Q: The target is a bacterial restriction endonuclease type IV Mrr domain-containing protein.

Target sequence: MDTKSAFDLLQRSLQDLCDAFNQKKFFPLLEADVAAYLYYRLLENGCPLSEIYSETRLCGVSRGERKFDLVIGQANTTPGCVQPVLVVQIKAFQRWGHSPQQHRRRFKSVLSEDIESLKQISGILQDGRAEVIADFVFTSQSSGYLSGKWNGRIRRDILAELCREANIALFWIRPDRQDQMEMERIV

Starting minibinder: SKKLLKLFKEELIELTKELIETIKKYKKVAKSGDDKAKEKMYEDEIKDLKKDIKLIKKLYNEEKKKMS

Structure prediction before any mutation:
């Protein structure tokens, strides 16, 4: 499929994730659960099984064996890489088992790893690079790292501006005031 | 961009305030000697805040170079 169709599927699948959470059908304990559910929804929404890959390498990446969370594209079995039309990096922020220190480390990982990795592949894919922030730290607990009062607005704006400058799509999943998850494409 | 430089400066100001406040809390707990776990917690938080500040300074300098 092309990059535009892949983005449409991604946006629909992220909405499905929010709906499933709100309906008590999906309760991610790990970042890997978010990635797995997104993979499942992409298939169910029409991504061919032969065109979706997780934790995979891209063809033409000169920096060796960098793996990306989720890739839509064509497999090349020799040497075992994917020619991408959409590359997605995912970062989840969760209250369960995460301290404020772990949240700061995750934000550093977004800046220094996720965004940097997506910038480094701009030469092989200009318009199919996305960051997904899945913020499960509920506003009713007022401790949300990216949606809470502790510099959350500044950090959100930094990420949005970095993504905008690099032509990286930014999808944000976060709770509203009633602790219902919503998805927004910020960039 | 000028917007991104301004945002990095704002984050540095907030991180520095957090660092100063955390150092104050650390010194208070360390002086009393009553809670070694809390003392260790603040020590680790200070180290992390210093790393955060270093990263934001690096990103600021990289962005400034792109604009020159």
């Amino acid at each position: 499929m092309d990059t535009k169709s892949a983005f449409d599927l991604l946006q629909r699948s992220l909405q499905d994730l929010c709906d499933a959470f709100n309906q008590k059908k999906f309760f991610p304990l790990l970042e890997a659960d978010v990635a797995a559910y997104l993979y499942y929804r992409l298939l169910e929404n029409g991504c061919p099984l032969s065109e979706i890959y997780s934790e995979t390498r891209l063809c033409g990446v000169s920096r060796g064996e960098r793996k990306f969370d989720l890739v839509i594209g064509q497999a090349n079995t020799t040497p075992g890489c994917v020619q991408p039309v959409l590359v997605v990096q995912i970062k989840a922020f969760q209250r369960w088992g995460h301290s404020p220190q772990q949240h700061r480390r995750r934000f550093k990982s977004v800046l220094s790893e996720d965004i940097e990795s997506l910038k480094q592949i701009s030469g092989i894919l200009q318009d199919g690079r996305a960051e997904v922030i899945a913020d499960f730290v509920f506003t009713s607990q007022s401790s949300g790292y990216l949606s809470g009062k502790w510099n959350g607005r500044i950090r959100r704006d930094i990420l949005a501006e970095l993504c905008r400058e690099a032509n990286i799509a930014l999808f944000w999943i976060r709770p509203d005031r009633q602790d219902q998850m919503e998805m927004e494409r910020i960039v | 961009s000028k917007k991104l430089l301004k945002l990095f400066k704002e984050e540095l100001i907030e991180l520095t305030k957090e660092l100063i406040e955390t150092i104050k809390k650390y010194k208070k707990v360390a002086k009393s000697g009553d809670d070694k776990a809390k003392e260790k917690m603040y020590e680790d938080e200070i180290k992390d805040l210093k790393k955060d500040i270093k990263l934001i300074k690096k990103l600021y300098n990289e962005e400034k170079k792109k604009m020159s």

All structures and outcomes here are computed predictions, not measurements.

Would you keep or drop a binder variant with leucine in place of Lys3 and aspartate in place of Glu11?

A: Drop it; predicted binding suffers badly. In the binder's first helix, Lys3 forms a salt bridge with the target's Glu161, and Glu11 with its Arg155. Leucine has no charge and aspartate has less reach, so both bridges may fail, but the variant has no reliable pose to inspect.

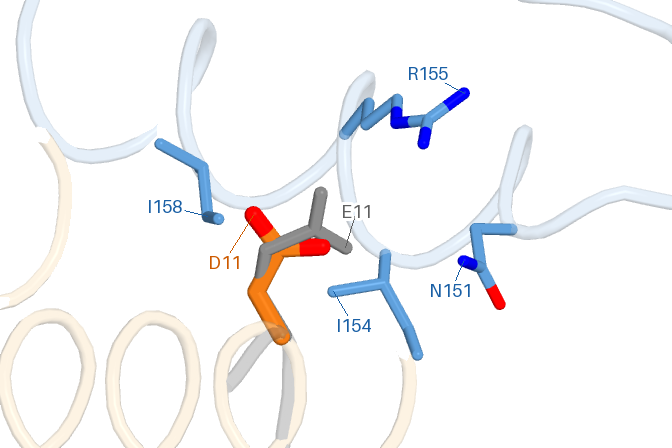
Aspartate (orange) in place of Glu11 (gray), overlaid on the earlier pose near the target's Arg155 and Ile158 (blue). Here and below, any dashes link polar atoms that lie close in one sampled model; the text follows the consensus of the predictions, so the two can differ.

Q: With lysine in place of Phe8, arginine in place of Asp44 and asparagine in place of Asp48, does the binder hold on differently?

A: Yes, it is predicted to lose much of its hold, and its placement becomes uncertain. Phe8 rests against the target's Ile158. On the second helix, Asp48 bonds to the target's Gln101 and Arg105, while Asp44 only grazes Gln101. Extra positive charge probably suits neither the hydrophobic nor the basic patch.

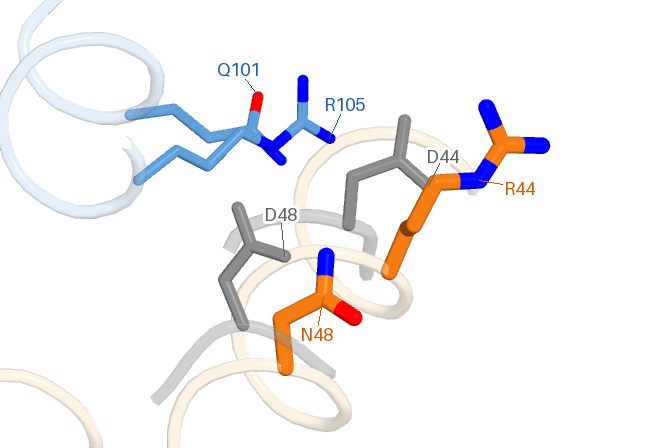
Asparagine in place of Asp48 and arginine in place of Asp44, overlaid on the earlier pose by the target's Gln101 and Arg105.

Q: Tell me whether phenylalanine in place of Leu7 and glutamine in place of Asp48 affect binding.

A: They seem to: predicted binding weakens sharply, with no dependable pose. Leu7 lies against the target's Asp157 and Ile158, where a ring may be too bulky, and neutral glutamine cannot keep the salt bridge to the target's Arg105.

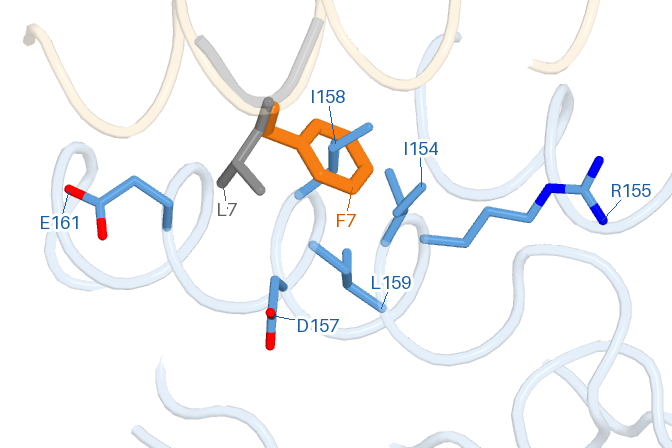
Phenylalanine in place of Leu7, overlaid on the earlier pose near the target's Asp157 and Ile158.

Q: Briefly, what is the expected effect of phenylalanine in place of Leu4, lysine in place of Glu14 and glutamine in place of Glu18?

A: They are expected to diminish binding greatly, and no trustworthy pose emerges. Leu4 nestles among the target's Ile158, Glu161 and Leu162, whereas both glutamates only skim the target near Asn151. Crowding at position 4 is a plausible cause.

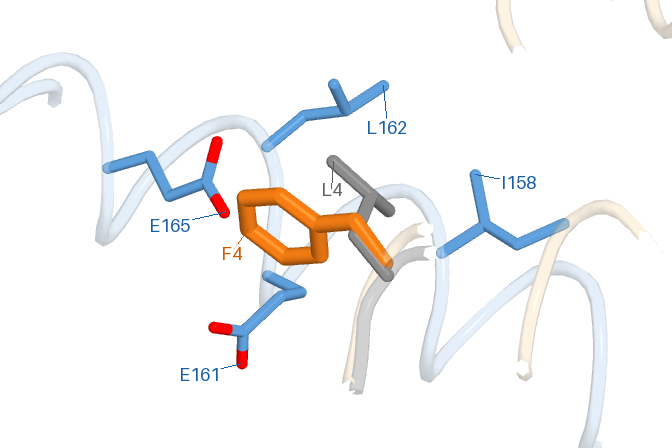
Phenylalanine in place of Leu4, overlaid on the earlier pose among the target's Ile158, Glu161 and Leu162.

Q: True or false: asparagine in place of Lys3, lysine in place of Leu7 and tryptophan in place of Glu11 would boost affinity.

A: False; predicted affinity falls steeply. Lys7 takes over the bridge to the target's Glu161, which Asn3 hardly reaches. Trp11 spreads across the target's Ile154, Asp157, Ile158 and Glu161 but gives up the Arg155 bridge. The binder shifts, pulling Phe8 off the target's Ile158, and the new contacts apparently fail to compensate.

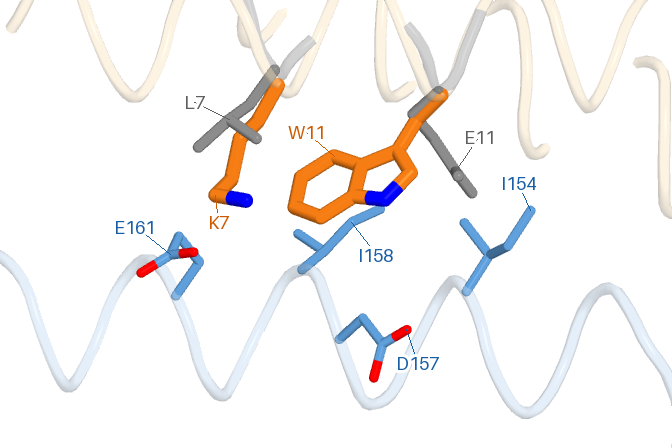
Tryptophan in place of Glu11 and lysine in place of Leu7 by the target's Ile158 and Glu161, with the old binder overlaid on the new pose.

Q: Can lysine in place of Glu11, histidine in place of Leu59 and proline in place of Lys66 be regarded as beneficial?

A: No, they are predicted to be highly detrimental, leaving the pose unresolved. Lys11 would face the target's Arg155 with a like charge, and histidine makes Leu59's contact with the target's Leu111 more polar. Proline removes a like-charge pairing with the target's Lys119 but may disturb the helix end.

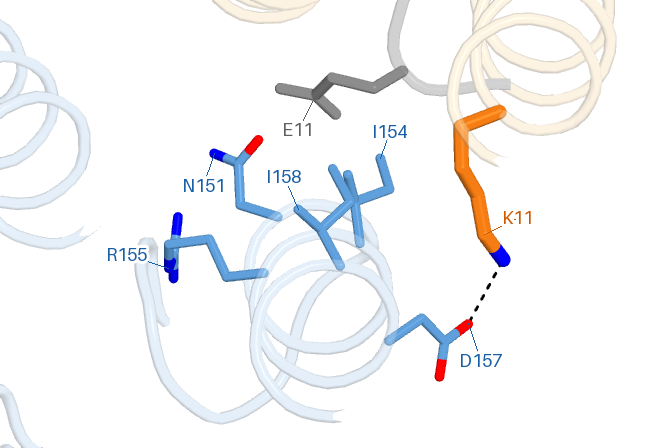
Lysine in place of Glu11, near the target's Arg155 and Ile158.

Q: Would you keep or drop the variant with glycine in place of Leu4 and aspartate in place of Glu45?

A: Drop it; modelled binding suffers severely. Asp45 preserves the bridge to the target's Arg104 and adds contact with its Gln101. Gly4, lacking a side chain, loses the target's Ile158 and Leu162, and the neighbouring Lys3 loses its bridge. That makes glycine the likelier cause.

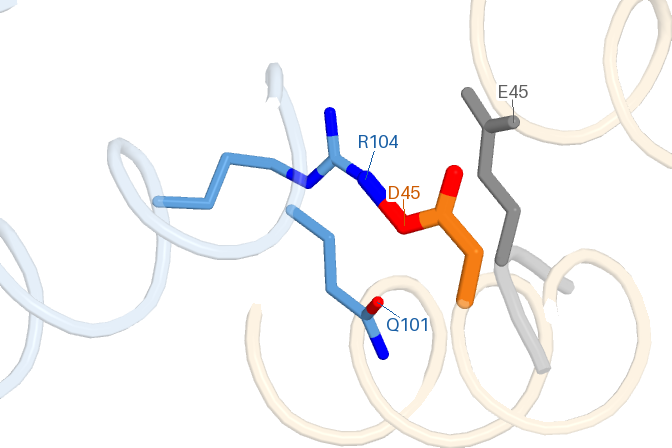
Aspartate in place of Glu45, beside the target's Gln101 and Arg104.

Q: If we put phenylalanine in place of Leu4 and leucine in place of Glu14, does the hold change?

A: Yes, the predicted hold is far weaker, with no credible pose. Glu14 only brushes the target's Asn151 and Ile154. Both variants containing Phe4 fare badly, suggesting that the ring fits Leu4's niche poorly, though both also alter Glu14.

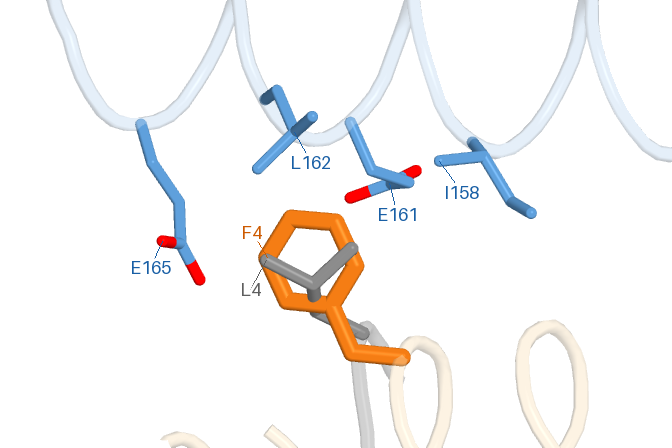
Phenylalanine in place of Leu4, beside the target's Ile158, Glu161 and Leu162.

Q: Tell me whether tyrosine in place of Asp48 and glutamine in place of Lys51 affect binding.

A: They seem to: computed binding weakens. Tyr48 leans on the target's Gln101 and Arg105 without aspartate's hydrogen bond or salt bridge. Position 51 scarcely meets the target's Lys108 either way, so the lost acid probably matters more.

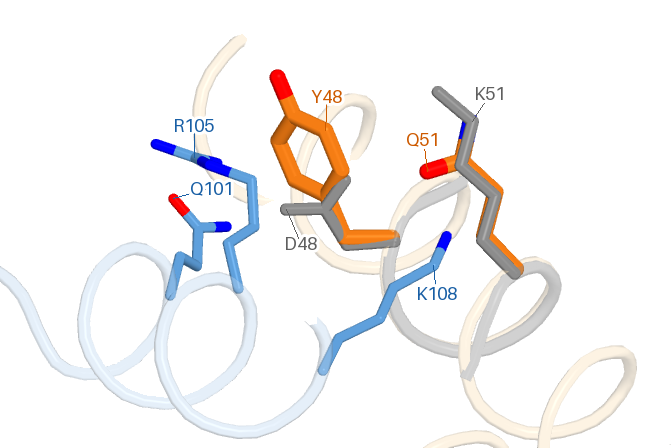
Tyrosine in place of Asp48 and glutamine in place of Lys51, near the target's Gln101, Arg105 and Lys108.

Q: In short, what is expected from leucine in place of Phe8 and alanine in place of Lys38?

A: They are expected to enhance binding, and this variant becomes the running best. Leu8 keeps the contact with the target's Ile158, position 38 makes no lasting contact, and the binder's Leu55 gains one with the target's Ser112. Leucine may fit more comfortably, but the contacts do not clearly explain the gain.

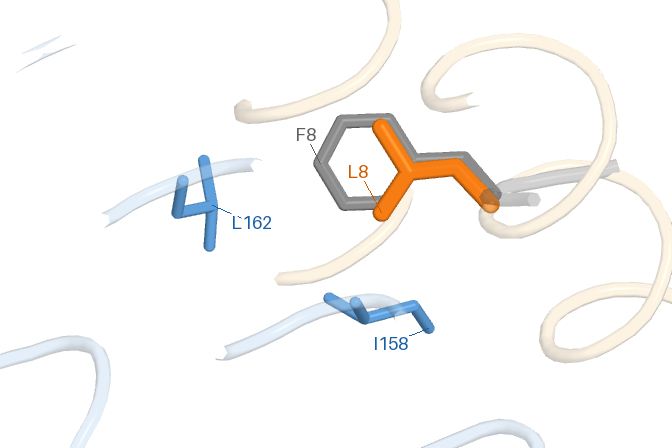
Leucine in place of Phe8, near the target's Ile158 and Leu162.

Q: True or false: tyrosine in place of Ser1, glutamine in place of Glu18 and arginine in place of Lys66 would raise the running best's affinity.

A: False; predicted affinity goes down. In the running best, Ser1 hydrogen-bonds to the target's Glu165 and Glu18 bridges to its Arg104. Both bonds disappear, which probably explains the decline, since Arg66 retains the bridge that Lys66 now makes to the target's Glu165.

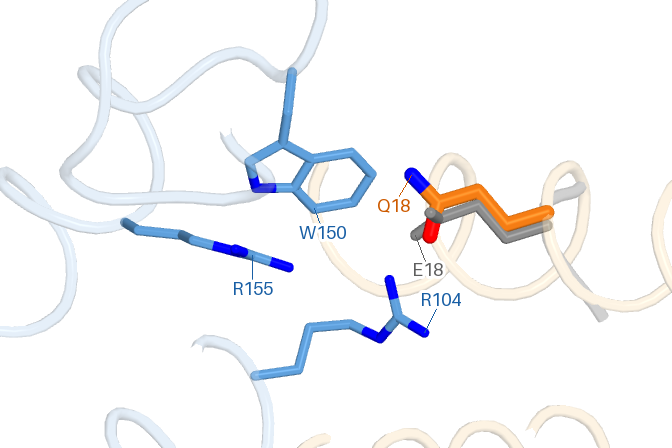
Glutamine in place of Glu18, near the target's Arg104, Trp150 and Arg155.

Q: Can tyrosine in place of Leu8 and glutamine in place of Glu10 be considered beneficial?

A: No, they are predicted to be detrimental. Tyr8 still meets the target's Ile158, and Gln10 settles against its Ile154. However, Ser1 loses its backbone hydrogen bond and Leu55 loses the target's Leu111 and Ser112. The larger ring may change how the helices sit.

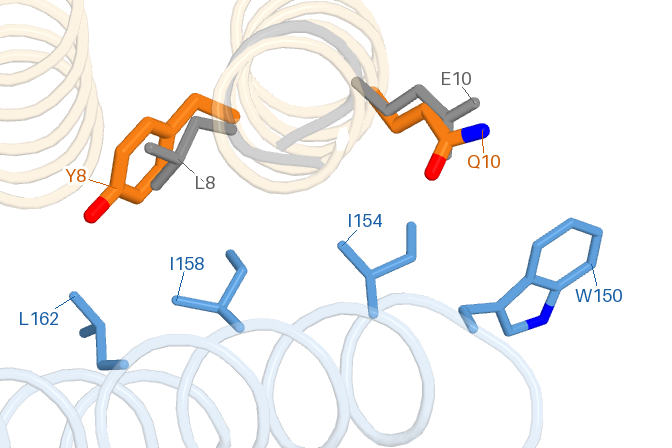
Tyrosine in place of Leu8 and glutamine in place of Glu10, near the target's Ile154 and Ile158.

Q: Would you keep or drop lysine in place of Tyr42 with alanine in place of Lys65?

A: Either way; predicted binding stays about level, so the running best stands. Neither second-helix position contacts the target consistently, before or after. The binder's Glu45 loses its bridge to the target's Arg104, apparently at little cost.

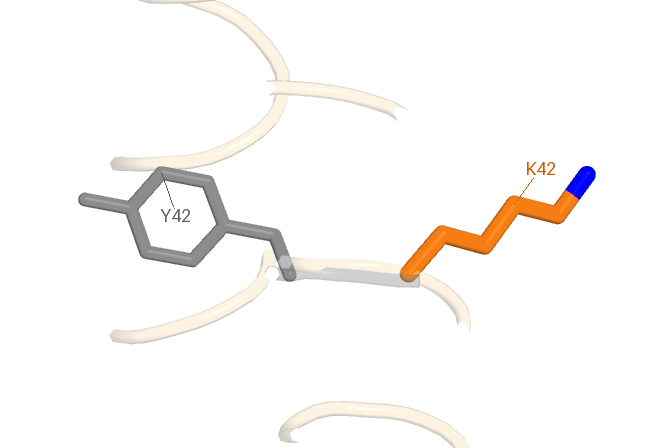
Lysine in place of Tyr42, with no target residue close enough to draw.

Q: With asparagine in place of Leu4 and serine in place of Leu15, does the binder hold on differently?

A: Yes, its modelled hold drops drastically, and no convincing pose remains. Polar asparagine is probably a poor partner for the target's Ile158 and Leu162. Leu15 has no stable target contact, but serine there could loosen the binder's own fold.

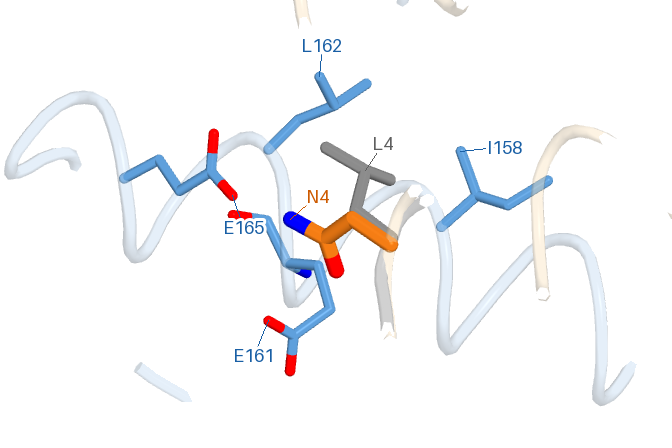
Asparagine in place of Leu4, overlaid on the earlier pose by the target's Ile158 and Leu162.

Q: Tell me whether phenylalanine in place of Asp52, tryptophan in place of Leu55 and arginine in place of Lys58 affect binding.

A: They seem to: predicted binding improves greatly, making this the running best. Position 52 trades salt bridges with the target's Arg104 and Lys108 for packing against its Arg104, Phe107 and Arg155. Trp55 keeps the target's Lys108 and Leu111, leaves Ser112 and also reaches Phe107. Arg58, like the lysine, makes no regular contact.

The rings plausibly bury hydrophobic surface and lie well against the long basic side chains, though no edit is tested alone. Elsewhere, Asp48 now bridges to the target's Arg104 and Glu11 hydrogen-bonds to its Asn151, while Lys3 loses its bridge.

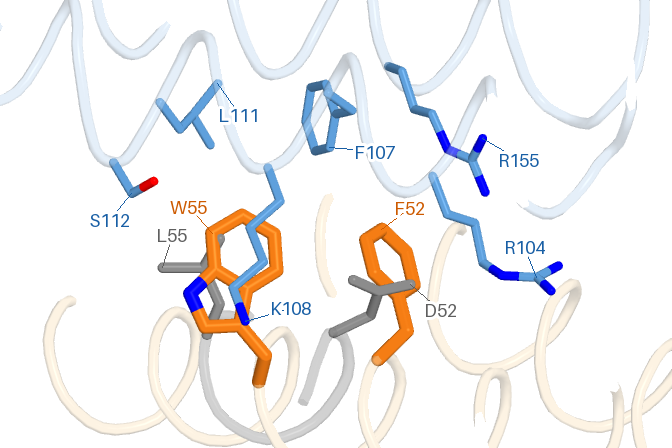
Tryptophan in place of Leu55 and phenylalanine in place of Asp52, by the target's Arg104, Phe107, Lys108 and Leu111.

Q: What is the expected effect of valine in place of Leu4, tyrosine in place of Asp48 and phenylalanine in place of Leu49?

A: They are expected to diminish binding substantially. The shorter Val4 no longer reaches the target's Ile158, and Tyr48 forfeits the bridge to its Arg104, which Phe49 touches as leucine does. Ser1 and Glu11 also lose hydrogen bonds, so both helices probably sit less securely.

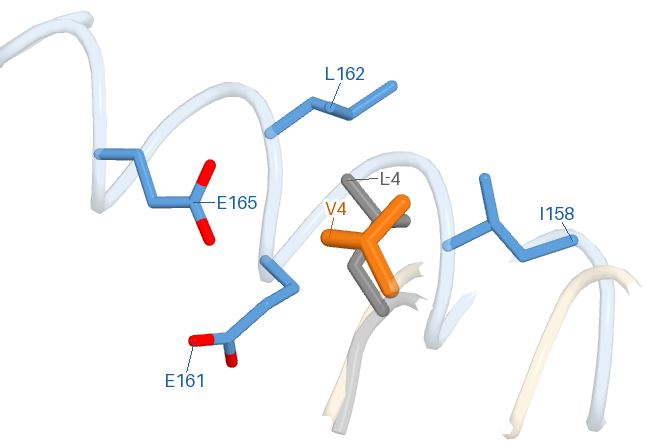
Valine in place of Leu4, near the target's Ile158, Glu161 and Leu162.

Q: True or false: proline in place of Leu8 and alanine in place of Glu10 would boost affinity.

A: False; computed affinity plunges, and the pose is indeterminate. Glu10 has only marginal contact with the target's Ile154. Proline lacks the backbone hydrogen a helix needs, so it probably distorts the stretch facing the target's Ile158.

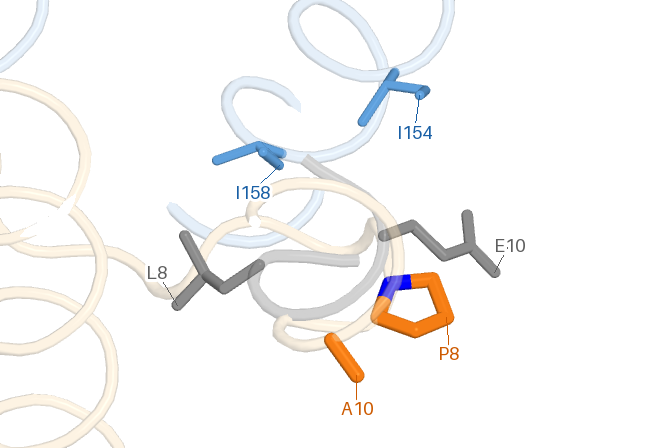
Proline in place of Leu8 and alanine in place of Glu10, overlaid on the earlier pose near the target's Ile154 and Ile158.

Q: Which design is best overall?

A: The one carrying Leu8, Ala38, Phe52, Trp55 and Arg58, which is predicted to bind far better than the start, with a confidently modelled interface.

Its sequence is: SKKLLKLLKEELIELTKELIETIKKYKKVAKSGDDKAAEKMYEDEIKDLKKFIKWIKRLYNEEKKKMS

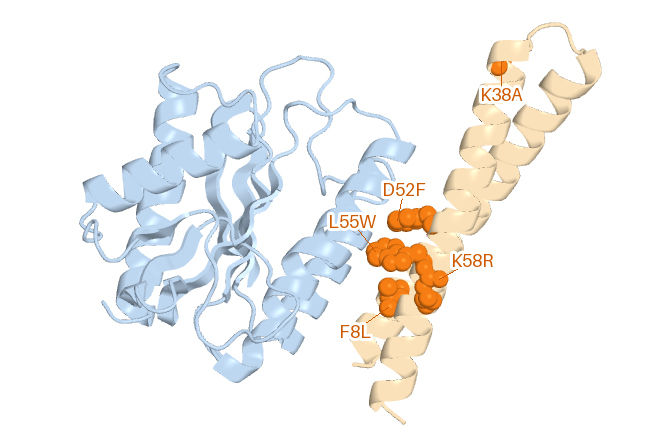
The final complex, with the target pale blue, the binder pale orange and the changed side chains as orange spheres.

Q: What does this target want from a binder?

A: The predictions favor leucines at binder positions 4, 7 and 8 around the target's Ile158, and aromatic rings at 52 and 55 over its Phe107. Around these, they favor Glu11 facing the target's Arg155, acids at 18, 45 and 48 near its Arg104, and Ser1 bonding to its Glu165.

They disfavor replacing Leu4 with larger, smaller or polar residues, changing Glu11, neutralizing Asp48, and putting lysine, tyrosine or proline at position 8. Because every variant combines edits, these preferences are inferences rather than isolated effects.